The target is the terminase small subunit.

Target sequence: MATPAQIAEVRANTQEYVNVAPYTDEYISGLIDSYGITEAEHKIWIAKRNTVANLVDISEGGSSRKNSQLFEAYNKIVASYEDDGTSPSGRRAPRTRAIERA

Starting binder sequence: SEEEKKEKLKEIIKALMNYSSMQILLVIMKASSRKELIEDLIEMLKRNIEALKEQIKKSESEAEKKRLKEIAKIFEEFIKILEKLQ

The predicted pose of the binder on its target:
């Protein structure tokens, strides 16, 4: 069972502060219990990126530069979580993220 | 102007994405007009404010309470602006 502090940490790091569906305390706690904090955050950012991708396809016919800028921002965040041992080449390091250092 | 209202709405949505992006995105995906989008955003923000009030009441962290109170005030301000855009 994740602690309230762990849930709050995930909420702050994913910018999902409100305890409403789909990111309820119960849902976030389940992710933390199953995968740990870092992977819970990673999965949430993936879901957010995928939702933005769907928005681009529906509202702009898949060509809007404004929506693709949001997708690119989220994709960069997702990628920062994927550096930790997915490749020995070390293409990126998530520890330099501004969110984590601020 | 209608163009100014459209740009203001975009600014509000962009700001709100920092606090509750999944709900915002779902509302955007379902709305079929700007009028419907504004109405649904207001309703969502009201529900989110009520959820935030419960989170504040239950929180044991003064830093978390302060942050959640700031977010609730931002949401209340955005509701007022959205009502003016209707």
């Amino acid at each position: 069972m994740a602690t309230p502090a762990q849930i709050a940490e995930v909420r702050a790091n994913t910018q999902e502060y409100v305890n409403v569906a789909p990111y309820t305390d119960e849902y976030i706690s389940g992710l933390i219990d199953s995968y740990g904090i870092t992977e819970a955050e990673h999965k949430i950012w993936i879901a957010k990126r995928n939702t933005v991708a769907n928005l681009v396809d529906i509202s702009e016919g898949g060509s809007s530069r404004k929506n693709s800028q949001l997708f690119e921002a989220y994709n960069k965040i997702v990628a920062s979580y994927e550096d930790d041992g997915t490749s020995p080449s070390g293409r990126r390091a998530p520890r330099t993220r501004a969110i984590e250092r601020a | 102007s209608e163009e100014e209202k459209k740009e203001k709405l975009k600014e509000i949505i962009k700001a709100l994405m920092n606090y509750s992006s999944m709900q915002i995105l779902l509302v955007i995906m379902k709305a079929s007009s700007r009028k419907e989008l504004i109405e649904d955003l207001i309703e969502m923000l009201k529900r989110n404010i009520e959820a935030l009030k419960e989170q504040i009441k239950k929180s044991e962290s003064e830093a978390e309470k302060k942050r959640l109170k700031e977010i609730a005030k931002i949401f209340e301000e955005f509701i007022k602006i959205l009502e003016k855009l209707q």

All structures and effects on binding described here come from computation, not from measurement.

## Mutant 1: K10E, N18K, I28M, L68Y

Binder K10 lies against the like-charged target K66, and binder I28 rests on target L55. Binder N18 and L68 only graze target Y17. Together, the mutations are predicted to stabilize the complex, and this mutant becomes the incumbent, the design on which further mutations are made.

E10 forms a salt bridge with target K66, M28 keeps the contact with target L55, and K18 and Y68 remain peripheral. Turning repulsion into attraction is a plausible cause, although K10E is not tested alone.

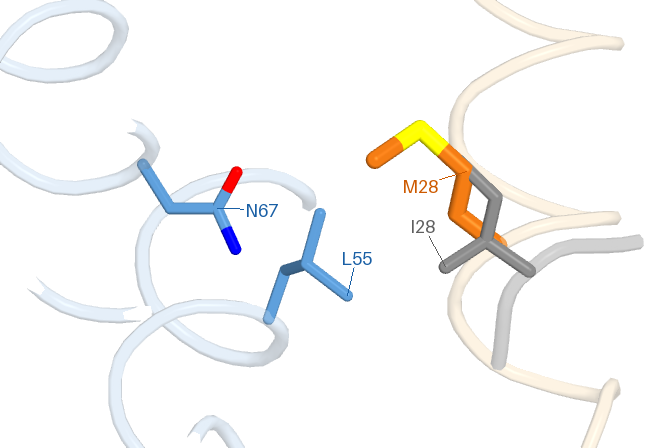
I28M beside target L55 and N67, with the old side chain gray, the new one orange and target residues blue. Here and below, any dashes link polar atoms that lie close in one sampled model; only those that persist from model to model count as bonds in the text.

## Mutant 2: Y19R, R47E

Binder Y19 packs against target Y17 and shares a backbone hydrogen bond with it; R47 has no lasting target contact. The pair is predicted to be deleterious and is dropped. R19 preserves both interactions and E47 remains uninvolved, so the contacts offer no clear explanation.

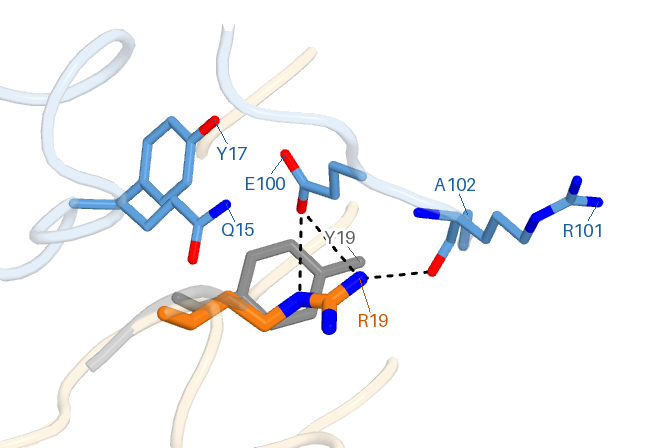
Y19R with target Q15 and Y17.

## Mutant 3: E2N, S21G

Binder S21 hydrogen-bonds to target E16, K48 and the Q15 backbone, while E2 lies outside the interface. These mutations are predicted to be beneficial, and both pass into the incumbent.

G21 bonds through its backbone to target E16, and binder E10 now also packs against target K66. Since N2 makes no steady contact, a reasonable inference is that losing the serine side chain lets helix 2 seat better.

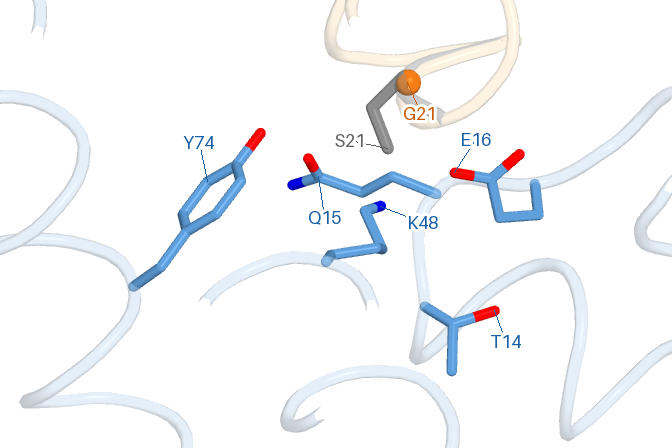
S21G among target Q15, E16, K48 and Y74.

## Mutant 4: S20I, Q23N

Binder S20 skims target Q15, E16 and V18, and Q23 leans on target V20. The change is predicted to be neutral, so the incumbent stands. I20 packs against target V18, while N23 exchanges packing for a hydrogen bond to the target A21 backbone. Gains and losses may cancel.

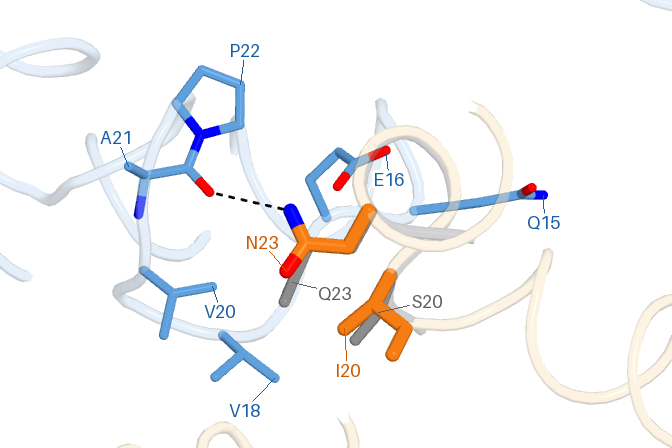
S20I and Q23N near target V18, V20 and A21.

## Mutant 5: Q23N, R67M

Binder Q23 touches target V20, and R67 lies against target Y17. Predicted stability is essentially unchanged, and neither mutation is kept. N23 again bonds to the target A21 backbone. M67 still covers target Y17, suggesting that this contact needs a long side chain more than a charge.

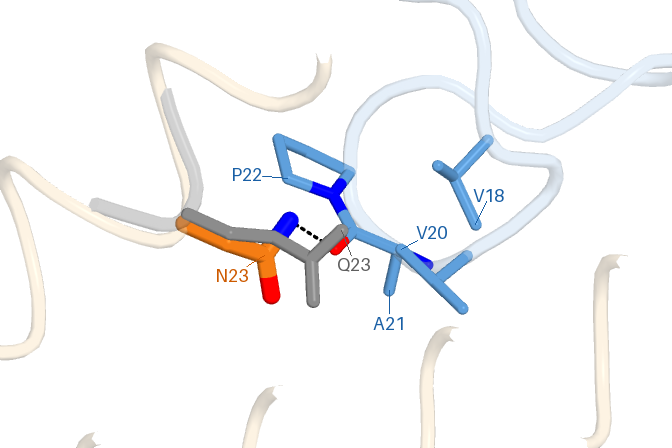
Q23N beside target V20 and A21.

## Mutant 6: Q23M, L52D

Binder Q23 and L52 cover target V20 and V18, respectively. Replacing them is predicted to destabilize the complex greatly, and the incumbent stays.

Both new side chains hardly reach the target, and binder Q55 loses its hydrogen bonds to the backbone of target Y17 and N19. A carboxylate is a poor partner for valine, so L52D may unsettle the hold on this loop.

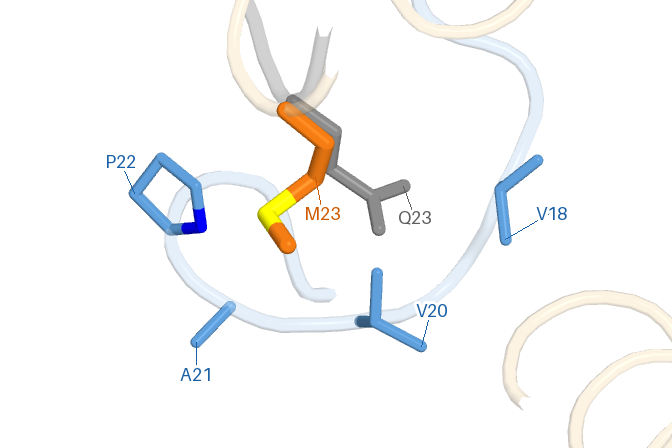
Q23M near target V20, A21 and P22.

## Mutant 7: K18H, M22F, A51F, R67D

Binder M22 nestles among target P22, Y23, A47, K48 and T51. R67 touches target Y17, while K18 and A51 make glancing contact. The set is predicted to be strongly deleterious and is discarded.

No reliable binding geometry emerges. Rigid phenyl rings may not fit where flexible methionine and small alanine do, but the effects cannot be separated.

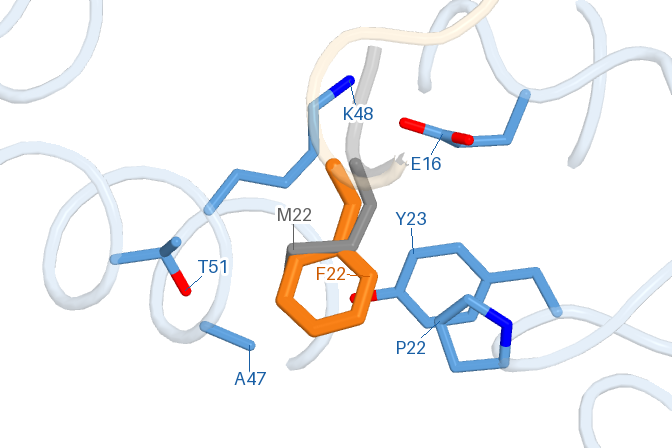
M22F overlaid on the incumbent's pose, among target P22, Y23, K48 and T51.

## Mutant 8: S20I, N48S

Binder N48 rests on target V18, which S20 brushes. A large destabilization is predicted, and the incumbent holds. The mutant cannot be placed on the target with confidence. Because S20I is tolerated in mutant 4, suspicion falls on N48S or on the combination.

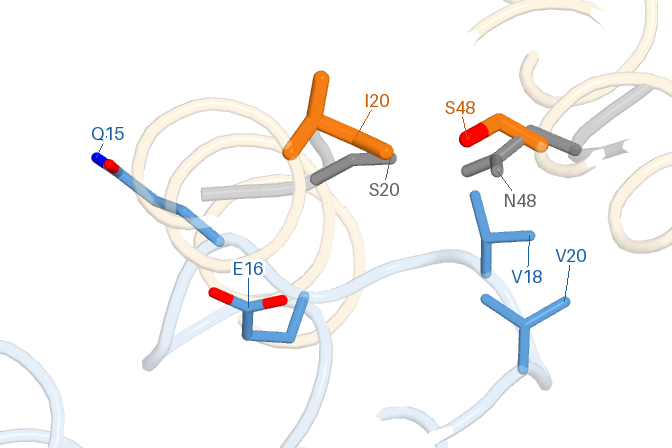
S20I and N48S overlaid on the incumbent's pose, near target V18 and V20.

## Mutant 9: Q23N, E36D

Binder Q23 meets target V20, whereas E36 has no steady partner on the target. This pair is predicted to be highly deleterious and is not retained.

The binder adopts a different pose, with N23 bonding to target E16 and the backbone of V20 and A21. Given the earlier tolerance of Q23N, the contacts do not explain so large a loss.

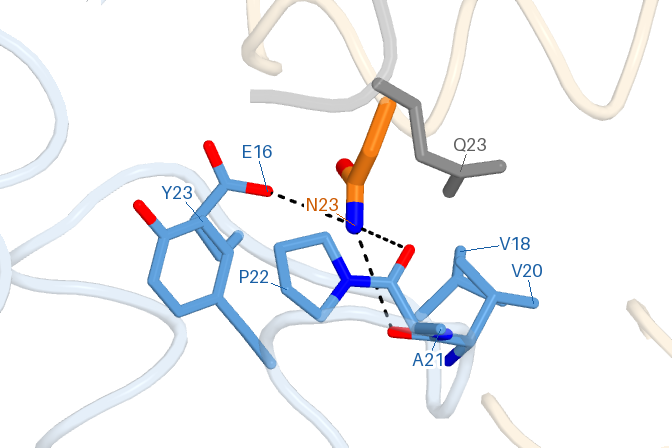
Q23N with target E16, V20 and A21.

## Mutant 10: S20N, Q23N, R67M, F78N

Binder Q23 and R67 contact target V20 and Y17, respectively; S20 is marginal and F78 uninvolved. The predicted effect is neutral, leaving the incumbent in place. N20 packs against target V18, N23 bonds to the target A21 backbone, and M67 stays on target Y17. These positions appear fairly permissive.

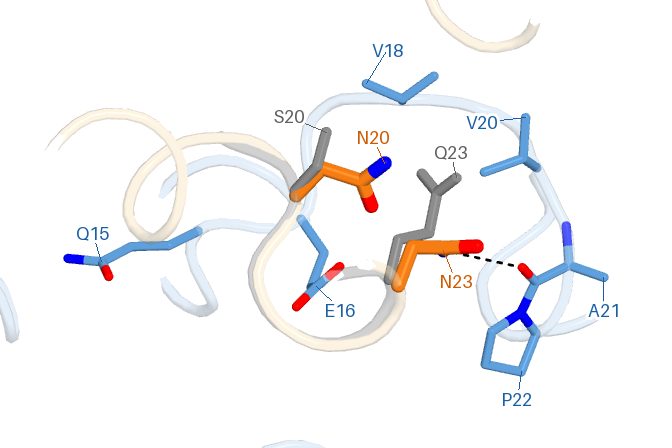
S20N and Q23N beside target V18, V20 and A21.

## Mutant 11: G21S, I24T, M29K, N48A

Binder G21 bonds to target E16, M29 spans target N54, L55 and I58, and N48 touches target V18; I24 has no regular contact. The mutations are predicted to destabilize the complex and are dropped.

K29 hydrogen-bonds to target N54 and keeps L55 but loses I58, while A48 still reaches target V18. S21 regains its former bonds, and binder M17 leaves target Y74. Reduced hydrophobic packing may outweigh the added hydrogen bonds.

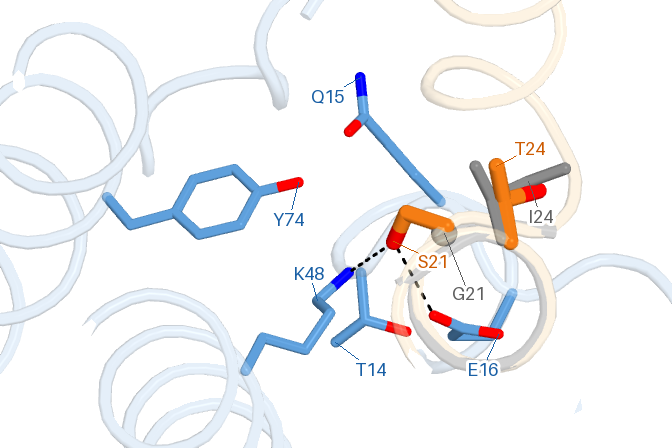
G21S and I24T with target Q15, E16, K48 and Y74.

## Mutant 12: E64G, F75Y

In helix 4, binder E64 rests on target A8 and F75 grazes target V18. The prediction is strongly deleterious, so the incumbent remains. The pose changes, with G64 out of contact and Y75 just reaching target Q15. Glycine may weaken the helix, or the added hydroxyl may disturb its packing.

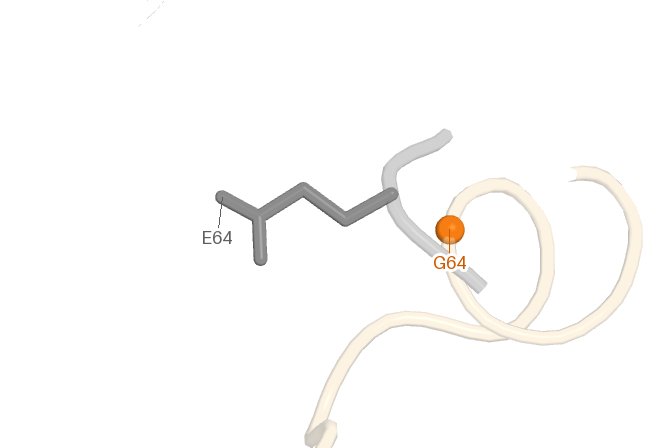
E64G, with the incumbent overlaid on the mutant's pose and no target residue close enough to draw.

## Mutant 13: L52F, Q55Y

Binder L52 and Q55 both cover target V18, and Q55 hydrogen-bonds to the backbone of target Y17 and N19. The aromatic pair is predicted to destabilize the complex severely and is rejected.

F52 stays on target V18, but Y55 holds only target N19, and binder Y19 and N48 lose their packing on this loop. The rings probably cannot reproduce the fit of leucine and the glutamine amide.

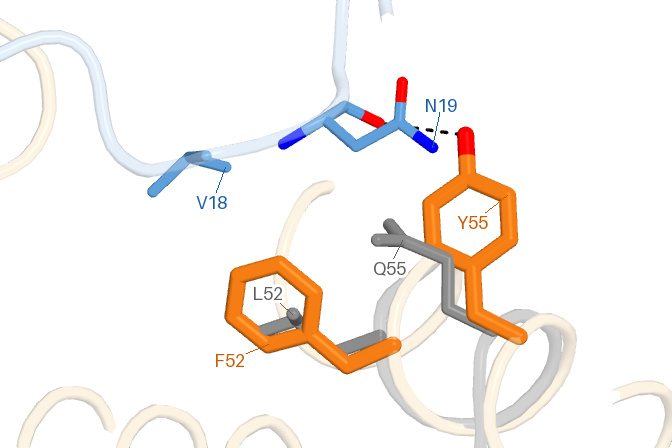
L52F and Q55Y near target V18 and N19, with the incumbent overlaid on the mutant's pose.

## Mutant 14: L25D, F75Y

Binder L25 sits on target T51 and V52, and F75 lightly touches target V18. These mutations are predicted to be very deleterious, and neither is kept. D25 lies against target T51 and L55, where stripping water from its charge is likely costly. Y75 remains marginal, but it also occurs in mutant 12 and may contribute.

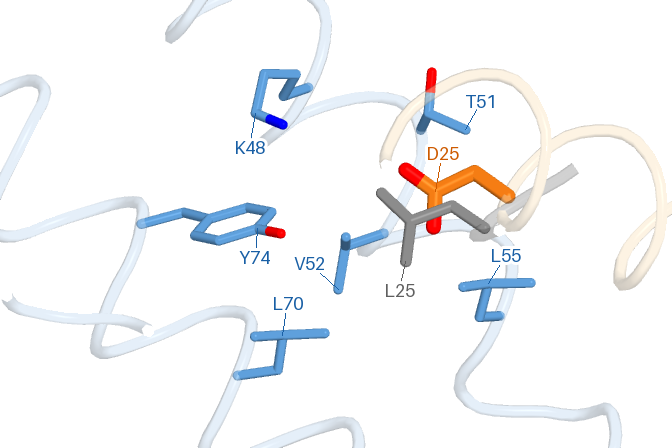
L25D facing target T51, V52 and L55.

## Mutant 15: G21R, E64M

Binder G21 offers its backbone to target E16, and E64 contacts target A8. The complex is predicted to be greatly destabilized, and the incumbent is retained.

M64 keeps its contact. R21 bonds to target Q15 and Y74, but binder M17 loses that tyrosine and E10 loses its salt bridge to target K66. The long arginine seems to displace better interactions than it supplies.

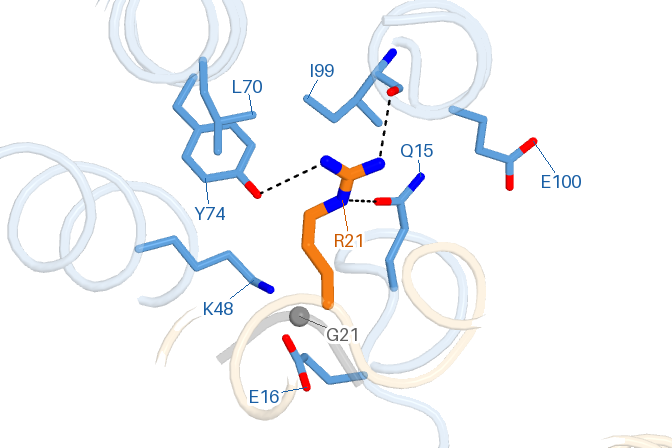
G21R among target Q15, E16 and Y74.

## Mutant 16: N48V, Q55L

Binder N48 and Q55 both touch target V18, with Q55 also bonded to the neighboring backbone. Making them nonpolar is predicted to be strongly deleterious, and the mutant is set aside.

V48 still meets target V18, but L55 merely rests on target N19. A leucine side chain cannot form hydrogen bonds, which probably accounts for much of the loss.

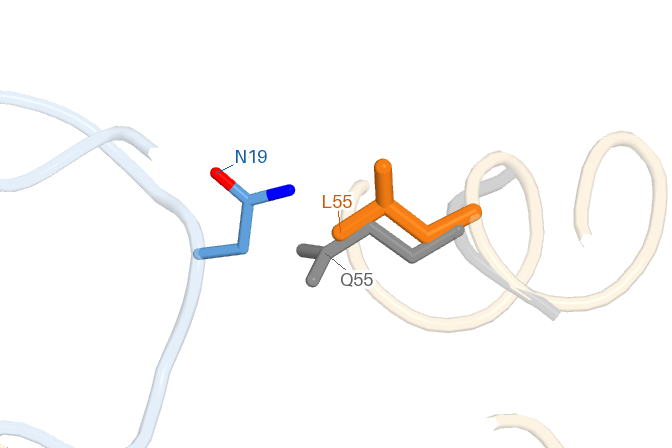
Q55L beside target N19, with the incumbent overlaid on the mutant's pose.

## Mutant 17: K18S, S20P, A51Y, I71N

Binder I71 packs against target Y17, while K18, S20 and A51 skirt the same loop. Severe destabilization is predicted, and the incumbent stands. The modelled pose is too uncertain to assign contacts. Backbone restriction by proline, crowding by tyrosine and loss of the nonpolar isoleucine are all possible causes.

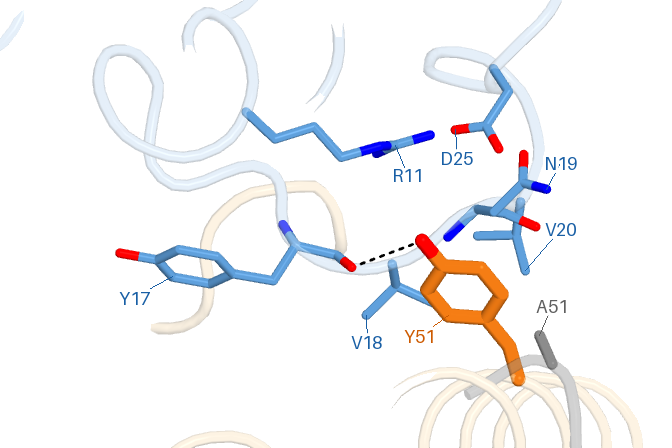
A51Y near target V18, N19 and V20.

## Mutant 18: K18P, L25F, M28V, M29S

Binder L25, M28 and M29 together cover target T51, V52, N54, L55 and I58; K18 is peripheral. The combination is predicted to be highly deleterious and is discarded.

F25 extends to target L55, N67 and L70, but the shorter V28 and S29 largely withdraw. Lost coverage may outweigh the ring's added reach, and P18, though still peripheral, may distort helix 1.

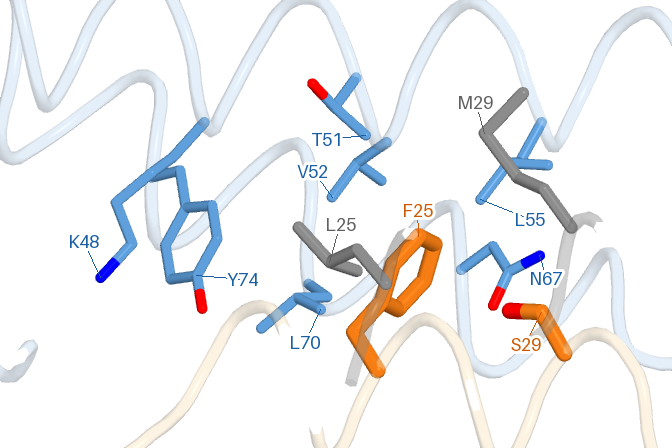
L25F and M29S with target T51, L55, N67 and L70.

## Mutant 19: K18R, Q55I

Binder K18 brushes target Q15 and Y17, while Q55 grips the target loop from Y17 to N19. The pair is predicted to destabilize the complex greatly and is not adopted. R18 behaves much like lysine, whereas I55 loses steady contact, again implicating the missing glutamine amide.

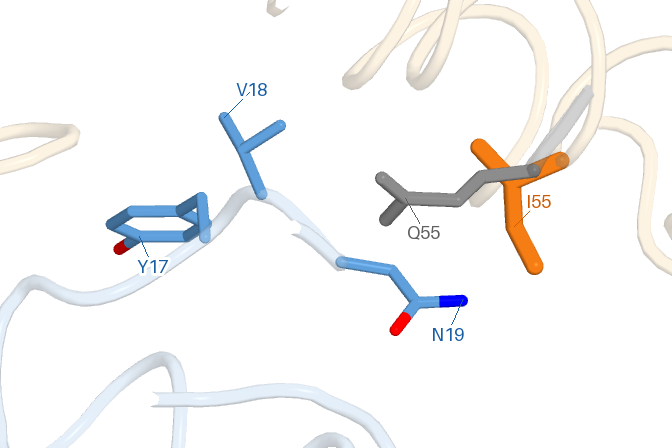
Q55I beside target Y17, V18 and N19.

## The resulting design

The best design is mutant 3, which carries E2N, K10E, N18K, S21G, I28M and L68Y. It is predicted to form a much more stable complex than the starting binder, with a confidently modelled interface.

Final sequence: SNEEKKEKLEEIIKALMKYSGMQILLVMMKASSRKELIEDLIEMLKRNIEALKEQIKKSESEAEKKRYKEIAKIFEEFIKILEKLQ

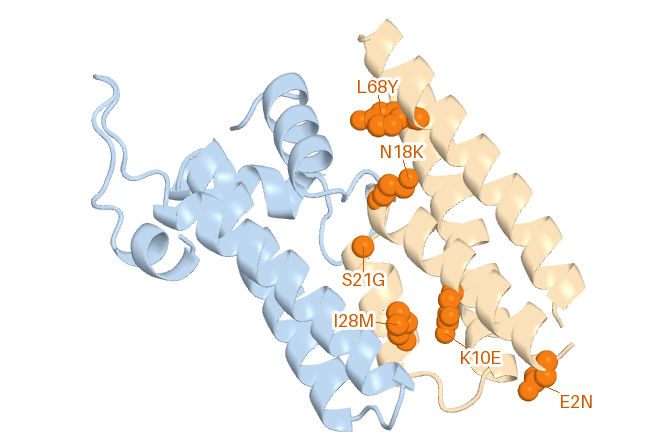
The final complex, with the target pale blue, the binder pale orange and side chains that differ from the start as orange spheres.

## What the target asks of a binder

The predictions favor a binder that holds both the target loop around Y17 to N19 and the helical surface from A47 to I58, although grouped mutations make each assignment an inference. At the loop, they favor binder Q55 for hydrogen bonds to the backbone, L52 and N48 against target V18, and Y19 and I71 against target Y17. On the helical surface, they favor the nonpolar binder residues M22, L25, M28 and M29. Glycine appears best among the residues tried at binder position 21, and an acidic residue at 10 complements target K66.

Binder positions 20, 23 and 67 accept some substitutions, though without predicted gain. The predictions argue against aspartate at 25 or 52, aromatic bulk at 22 or 51, shortening the methionines at 28 and 29 and, most consistently, replacing Q55.